Substitutions in a minibinder against a Pseudonocardiaceae scramblase

An arginine stood out at the binding site on this target, a long, positively charged side chain at one end of a mostly hydrophobic helical stretch. The target was a scramblase from Pseudonocardiaceae, possibly just one domain of it, and the binder was a 63-residue miniprotein.

Target sequence: MDLFSAPTLLIEHPGGFRNALWRTTYDVSVYDEHDRSLATVGERSAPRALSLVRATGFSGHTSFDLKVELPDGREVLGIRKGFSVRHTRVEVTDGSGTLLGSMLKRGSDIALTDSTGASLGSLGEFAPLRVGALAKRDGRKVRRDVLRLHPDLGSPARQLAIAAALAWDIVHNRGTTKPSGSAWPAG

Starting binder: DSPHMNDFVRAYKQTSDPDLLYAALLRILRKYGIPIGLYTEKEIREALPIFLRAAKEIVAAEQ

Co-folded model of the target and the binder:
Amino acid sequence: MDLFSAPTLLIEHPGGFRNALWRTTYDVSVYDEHDRSLATVGERSAPRALSLVRATGFSGHTSFDLKVELPDGREVLGIRKGFSVRHTRVEVTDGSGTLLGSMLKRGSDIALTDSTGASLGSLGEFAPLRVGALAKRDGRKVRRDVLRLHPDLGSPARQLAIAAALAWDIVHNRGTTKPSGSAWPAG
Amino acid sequence: DSPHMNDFVRAYKQTSDPDLLYAALLRILRKYGIPIGLYTEKEIREALPIFLRAAKEIVAAEQ
Repeated sequence: MDLFSAPTLLIEHPGGFRNALWRTTYDVSVYDEHDRSLATVGERSAPRALSLVRATGFSGHTSFDLKVELPDGREVLGIRKGFSVRHTRVEVTDGSGTLLGSMLKRGSDIALTDSTGASLGSLGEFAPLRVGALAKRDGRKVRRDVLRLHPDLGSPARQLAIAAALAWDIVHNRGTTKPSGSAWPAG
Repeated sequence: DSPHMNDFVRAYKQTSDPDLLYAALLRILRKYGIPIGLYTEKEIREALPIFLRAAKEIVAAEQ
């Protein structure tokens, strides 16, 4: 199973001791239900000034420029949010940088739009996401979100649903204000 | 909603002096519990434009 074919994704935000410093970056690991690594999410760049802003309660309003990489290092999704004090669209690209669609907060859910601007529905309609479970990975505390994808969900809705789950905190302007591993509210 | 950011927005409305805005930024970083001693003045001043942009957008949203 790879990232786009797995029926269940374990989405893990680092927590506990590793986040004691006030520099914060977006760092997410993705596993299947057999604990096999499927992807990592990181930032293309994280200037120190941006990390300082993210140490405040303003973290959710900063810009984010994320890459989703397979275990072999190949980028398969890009996720970009501009600076904003209001909820704004978060763009999703494929590994070549071509726009796949966008995401926007809709209540406690995320609205998905394709590259032509047509509505695809919402994350909750396609893929139940459970946010905020406490778990352990190699003896370290993590926040584990669980995404379940319907087997018939195809492109681009599948890629957008995965991106929405990986960037849920960004779409909801939650940013990285709290160390991961604290009890995030269930979404 | 961040009550500490409201203090910075108030300073933004009152002055354009970069030294007064820097002082206001230090006050809110201290209230957030950020270990300011891990940063140089230059690094904190490099963050100032980001906070100023945030304050500007907050004020615009109030219109």

All structures here were computed, and every gain or loss in binding was a model's estimate, with nothing measured.

That arginine, target Arg48, formed a salt bridge with binder Glu43 and a hydrogen bond to the backbone of binder Leu38. Beside it, target Ala49, Leu52, Val53 and Ala55 offered a nonpolar surface, which continued into loops carrying Thr56, Gly57, Phe58, Phe83 and Val85. The starting binder covered this area mainly with its third helix, helped by its second helix and the loop between them. Each candidate was made from the best design so far, called the reference, and compared with it.

Glu46→Leu, in the binder's third helix, left predicted binding about the same. The glutamate only grazed target Ala49, and the leucine did no more. A hydrophobic side chain generally pays off when it gets buried, and this position probably lay too far toward the rim for that. The starting design remained the reference.

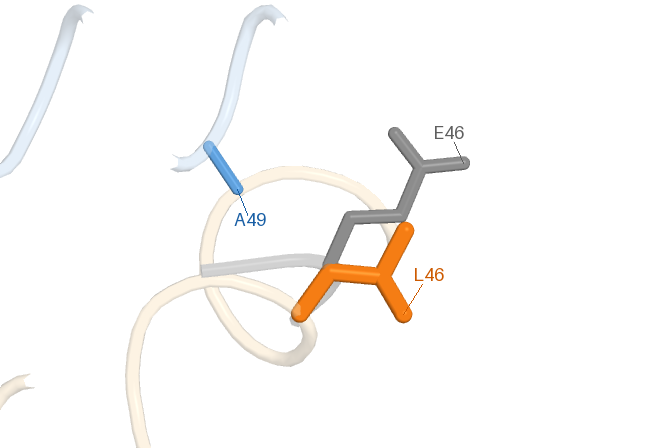
Glu46→Leu beside target Ala49, with the old side chain in gray, the new one in orange and the target residue in blue. Only one of the repeated predictions is pictured each time, with dashes for its possible hydrogen bonds; some don't hold up in repeat predictions, and the text doesn't count them.

Ala47→Trp, one residue along, gave a predicted loss and was dropped. The alanine's methyl group had rested against target Ala49 and Leu52, whereas the tryptophan variant could not be placed reliably. There were therefore no new contacts to interpret, but a likely explanation was that the two helices ran too close here to admit an indole ring.

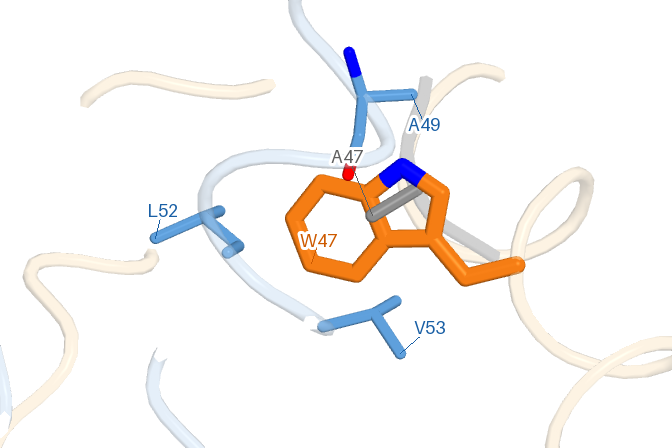
Ala47→Trp with target Ala49, Leu52 and Val53.

With Ile58→Met, toward the end of the third helix, the prediction hardly moved. Both side chains lay against target Phe58 and Val85. Methionine is unbranched and more flexible than isoleucine, but it is similar in volume and also nonpolar, so it apparently did the same job. Isoleucine stayed.

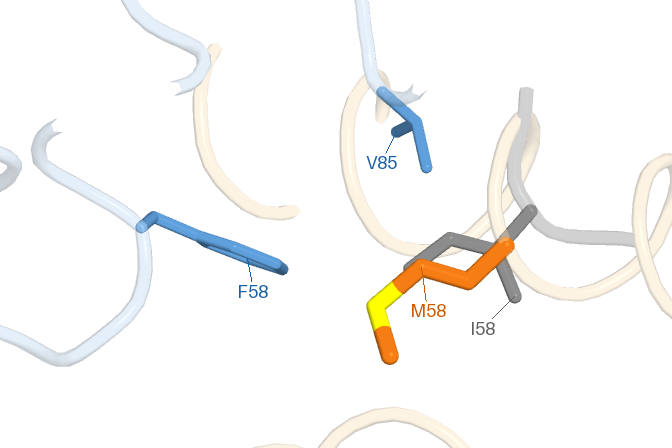
Ile58→Met next to target Phe58 and Val85.

Ala61→Met, near the binder's C-terminus, brought neither a predicted gain nor a loss. Alanine had just brushed target Arg86, while the longer methionine settled against both Val85 and Arg86. At the same time, binder Ile58 lost its contact with Val85. The substitution may simply have shifted packing from one binder residue to another, and it was not kept.

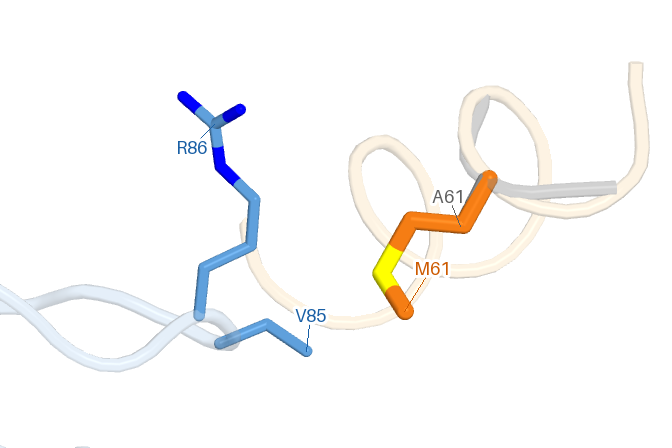
Ala61→Met near target Val85 and Arg86, with the old binder laid onto the new pose.

Glu43→Asp, early in the third helix, produced a large predicted gain. Aspartate is shorter by one methylene, yet it kept both the close contact and the salt bridge with target Arg48. The differences appeared elsewhere. Binder Tyr39 gained a hydrogen bond to target Ser51, and binder His4 took over from binder Tyr32 in touching target Thr56 and hydrogen bonding to the backbone of Gly57. One plausible reading was that holding the arginine with a shorter side chain seated the whole binder a little differently. This candidate became the reference.

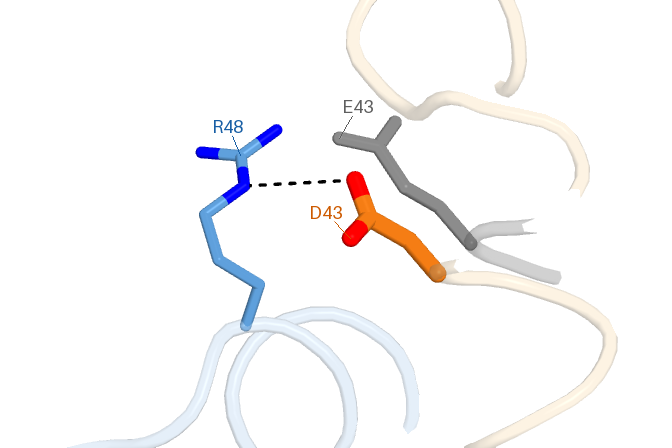
Glu43→Asp opposite target Arg48.

On that background, Ala47→Val led to a large predicted loss. Alanine had fitted against target Ala49 and Leu52, and with valine the model found no dependable arrangement. Valine adds only two methyl groups, but it branches right beside the backbone and suits helices less well than alanine. As with tryptophan, lack of room seemed the likely problem, and alanine was retained.

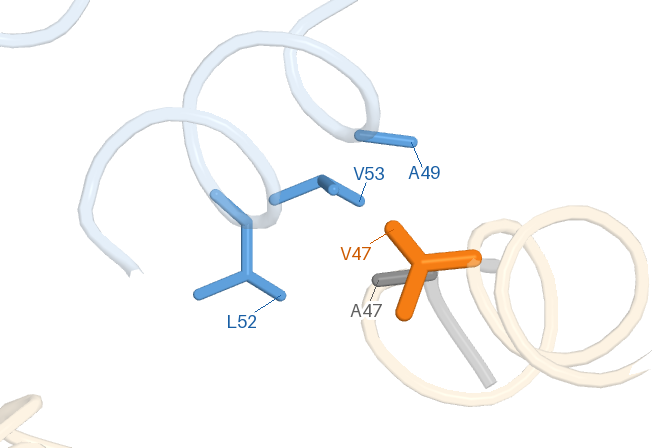
Ala47→Val with target Ala49, Leu52 and Val53.

A large predicted loss also followed Arg53→Pro, in the middle of the third helix. The arginine had leaned on target Phe83, which proline scarcely reached. Farther along, binder Glu57 lost contact with Phe83 and binder Ile58 with target Val85, although binder Ile50 picked up target Leu50. Proline lacks the amide hydrogen that a helix needs for its backbone hydrogen bonds, so it probably distorted this segment as well as removing a useful side chain. The candidate was discarded.

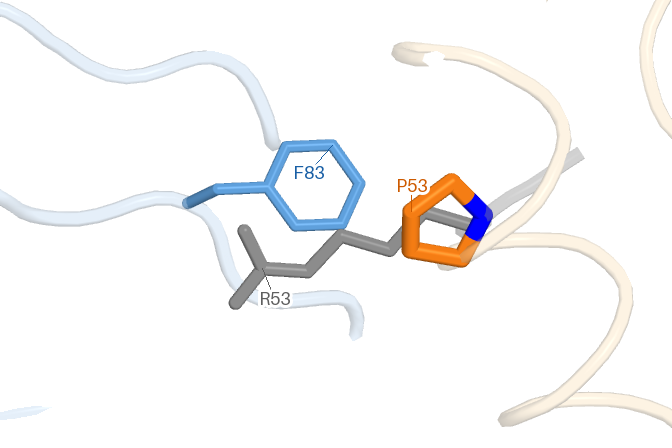
Arg53→Pro beside target Phe83.

Ala47→Phe came out as a large predicted loss. In place of alanine's close fit with target Ala49 and Leu52, there was no binding geometry that could be trusted. Valine, phenylalanine and tryptophan had all done worse despite being hydrophobic like the surface opposite them. The penalty did not rise neatly with size, but the pattern suggested that alanine already filled the available space, and it stayed.

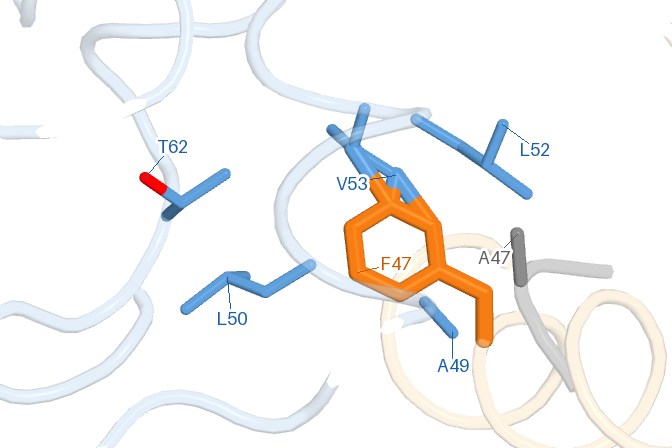
Ala47→Phe among target Ala49, Leu50, Leu52, Val53 and Thr62.

Tyr39→Ser, in the loop between the second and third helices, caused a large predicted loss and was rejected. The tyrosine had lain across target Arg48, Ser51 and Leu52 while hydrogen bonding to Ser51. The serine variant's position on the target was uncertain. Serine keeps a hydroxyl but has neither the reach nor the broad face of the ring, so it presumably left this patch uncovered.

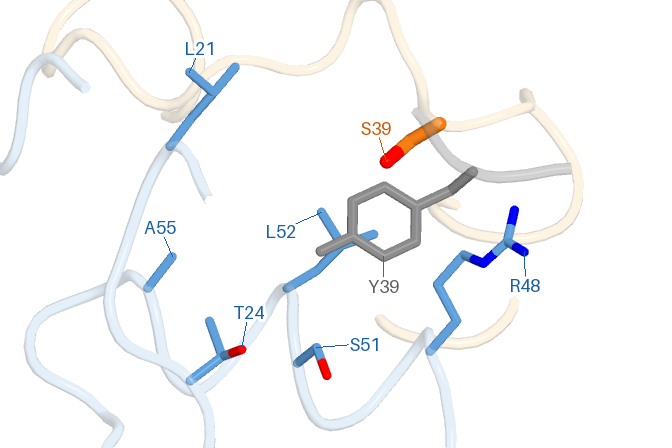
Tyr39→Ser with nearby target residues including Arg48, Ser51 and Leu52.

For Tyr39→Lys, the predicted loss was again large. The tyrosine's contacts with target Arg48, Ser51 and Leu52 gave way to a complex too uncertain to read. Lysine has length but no flat ring, and it would bring a positive charge close to Arg48. Since neutral serine had also fared badly, the missing ring was the simpler shared explanation. The reference kept its tyrosine.

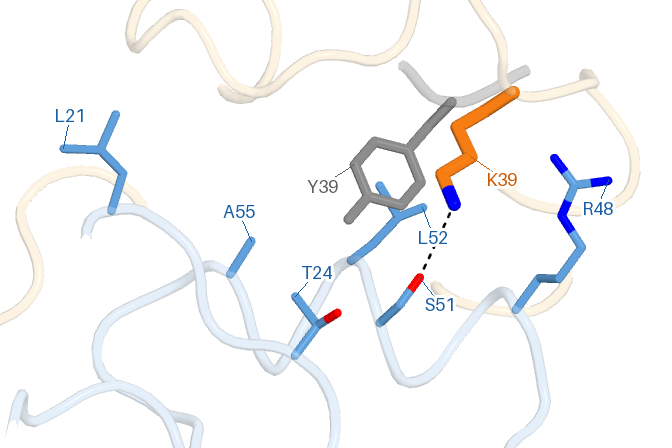
Tyr39→Lys with nearby target residues including Arg48, Ser51 and Leu52.

Ile50→Thr, in the third helix, registered as a predicted loss. Isoleucine had spanned target Ala49, Val53 and Phe83. Threonine held on to Val53 and Phe83 but let go of Ala49, and a new contact between binder Leu38 and target Trp22 did not make up the difference. Threonine is branched like isoleucine but smaller and polar, which probably made it a poorer match for these nonpolar neighbors. It was not carried forward.

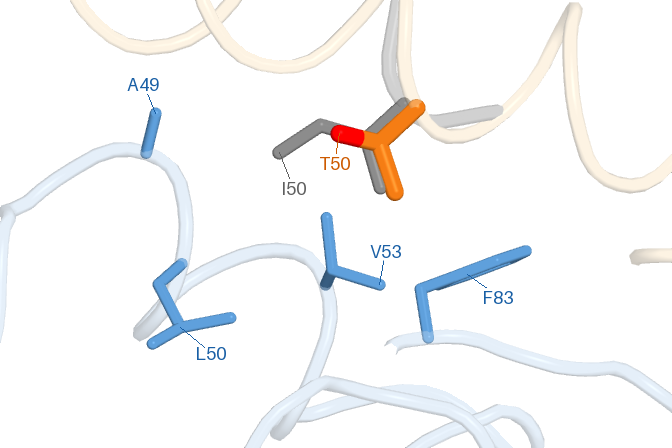
Ile50→Thr among target Ala49, Leu50, Val53 and Phe83.

Next door, Phe51→Lys resulted in a large predicted loss and was set aside. The ring had sat against target Val53 and Thr56. Lysine still touched Val53 and made hydrogen bonds to both the side chain and the backbone of Thr56. However, binder His4 lost its hydrogen bond to target Gly57, and binder Tyr39 and Ile50 came away from target Arg48 and Ala49, respectively. The new hydrogen bonds apparently could not repay the cost of removing the ring and putting a charge in a largely hydrophobic area.

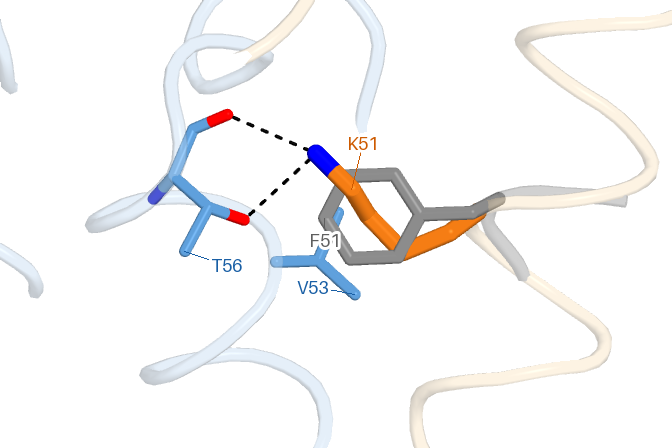
Phe51→Lys against target Val53 and Thr56.

His4→Phe, in the binder's N-terminal loop, delivered a predicted gain. Histidine had touched target Thr56 and hydrogen bonded to the backbone of Gly57, while phenylalanine kept only the Thr56 contact. The contacts alone did not explain the improvement, though they suggested that this hydrogen bond was dispensable. Phe4 joined Asp43 in the reference.

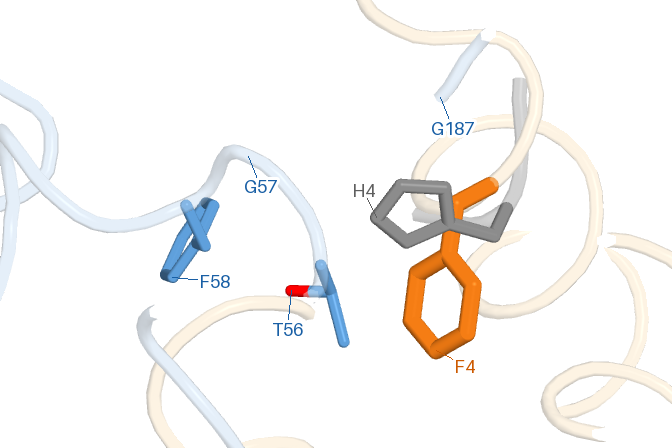
His4→Phe with target Thr56, Gly57, Phe58 and Gly187.

Tyr39→Phe made no appreciable difference to predicted binding. Without the hydroxyl, the hydrogen bond to target Ser51 was gone, but the ring still covered Arg48, Ser51 and Leu52 and also met target Leu21. Set beside the serine and lysine results, this pointed to the aromatic ring as the important part of the residue. Tyr39 remained in the reference.

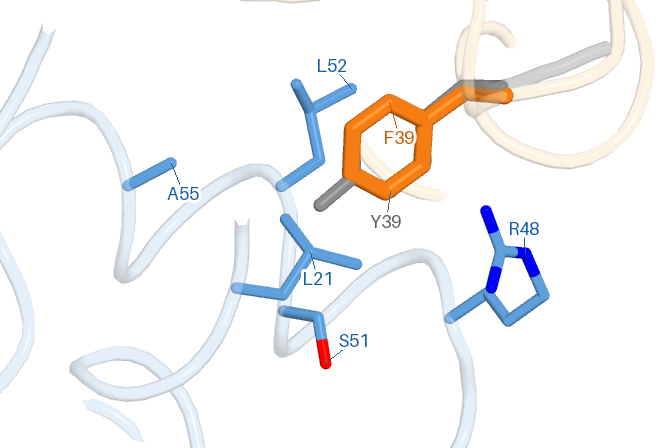
Tyr39→Phe among target Leu21, Arg48, Ser51, Leu52 and Ala55.

Back in the N-terminal loop, Phe4→Ser yielded a predicted gain. Phenylalanine had rested on target Thr56, whereas serine made no consistent contact with the target. Its neighbors engaged instead: binder Pro3 met Thr56 and formed a backbone-to-backbone hydrogen bond with Gly57, and binder Ser2 hydrogen bonded to target Thr177. Some packing was given up, between binder Ile34, Tyr39 and Ala54 and target Thr56, Ser51 and Phe83, respectively. A small residue may have let the loop lie against the target in a way that neither ring had allowed. The serine candidate became the reference.

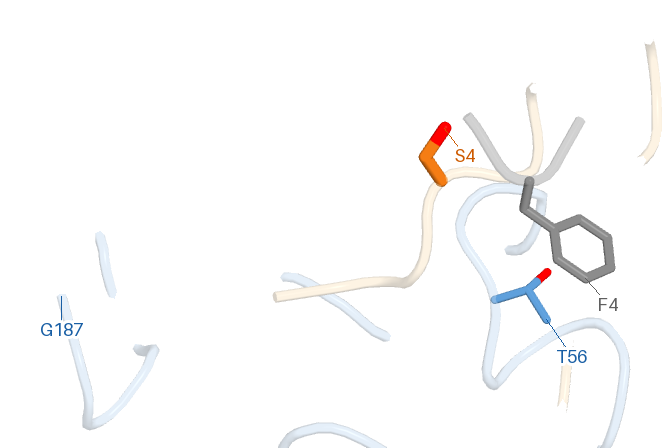
Phe4→Ser near target Thr56 and Gly187.

Ile28→Leu, in the second helix, showed a large predicted loss. Isoleucine had no regular contact with the target, and leucine only skimmed target Phe58. Yet binder Ser2 lost its hydrogen bond to target Thr177, and binder Pro3 lost its hold on target Thr56 and Gly57. Binder Tyr32 returned to those two residues, and binder Met5 met Gly57. Moving a single methyl branch may have altered the binder's internal packing enough to displace its N-terminal loop. Isoleucine was kept.

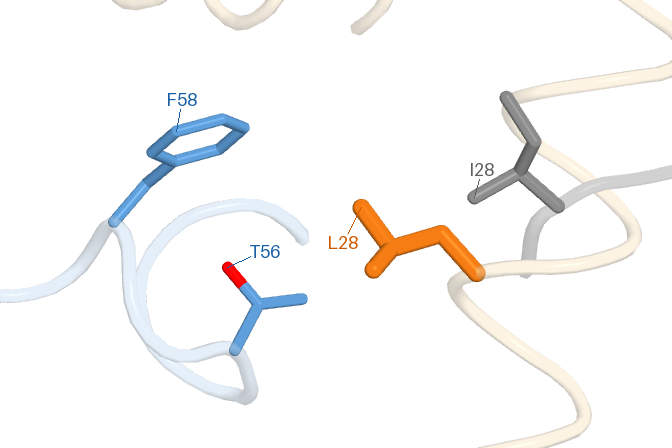
Ile28→Leu with target Thr56 and Phe58.

Ile58→Tyr came with a predicted loss and was not adopted. Isoleucine had nestled against target Phe58 and Val85, while tyrosine made only glancing contact with Val85. Binder Tyr39 and Ala54 regained target Ser51 and Phe83, but the links from binder Ser2 and Pro3 to target Thr177, Thr56 and Gly57 were lost. Given that methionine had been tolerated here, the bulky, rigid ring probably fitted this spot less well than an aliphatic chain.

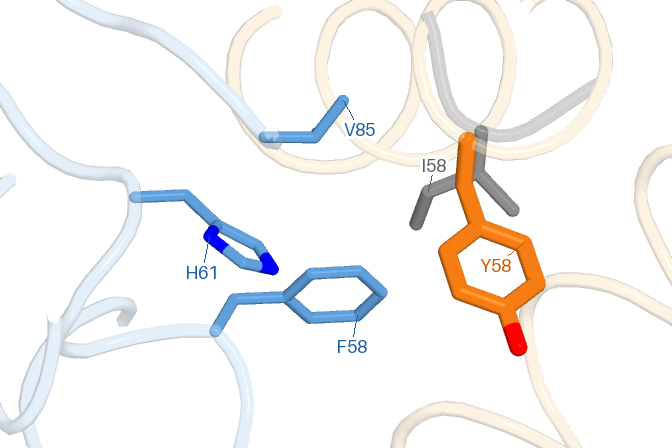
Ile58→Tyr beside target Phe58, His61 and Val85.

The best design overall was His4→Ser/Glu43→Asp, with position 4 having passed through phenylalanine on the way. It showed a large predicted gain over the start, and its interface was modelled with confidence.

Final binder: DSPSMNDFVRAYKQTSDPDLLYAALLRILRKYGIPIGLYTEKDIREALPIFLRAAKEIVAAEQ

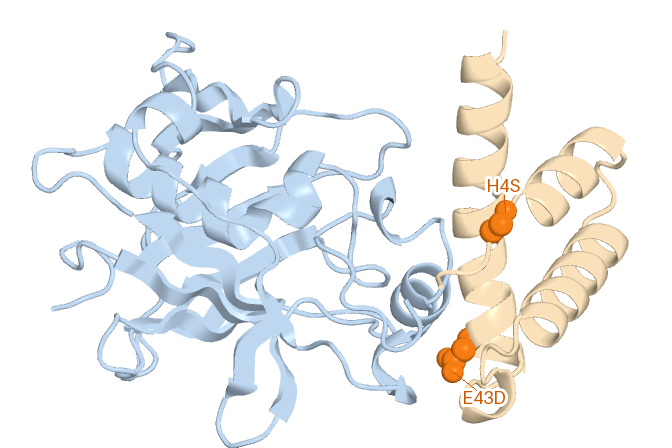
The whole final complex, with the target in pale blue, the binder in pale orange and the side chains that differ from the start as orange spheres.

Taken together, the predictions favored a binder helix lying close against the target's hydrophobic surface, with an acidic residue at position 43 to pair with target Arg48, and aspartate well ahead of glutamate. Along that helix they preferred a tiny alanine at 47 against target Ala49 and Leu52, nonpolar isoleucine at 50 and phenylalanine at 51 around target Val53, and isoleucine or methionine at 58 against target Phe58 and Val85. In the preceding loop, position 39 did best with an aromatic ring over target Arg48, Ser51 and Leu52, with the hydroxyl optional. At position 4 they favored a small serine, with binder Ser2 and Pro3 making the contacts. Binder Leu29, Ile44 and Glu57 also belonged to the interface but were never varied.

The predictions went against extra bulk at 47, loss of the ring at 39, a polar or charged replacement at 50 or 51, proline at 53 and tyrosine at 58. They also favored leaving Ile28 alone, even though it made no lasting contact with the target. Larger hydrophobic surfaces at the rim, at positions 46 and 61, offered no predicted gain.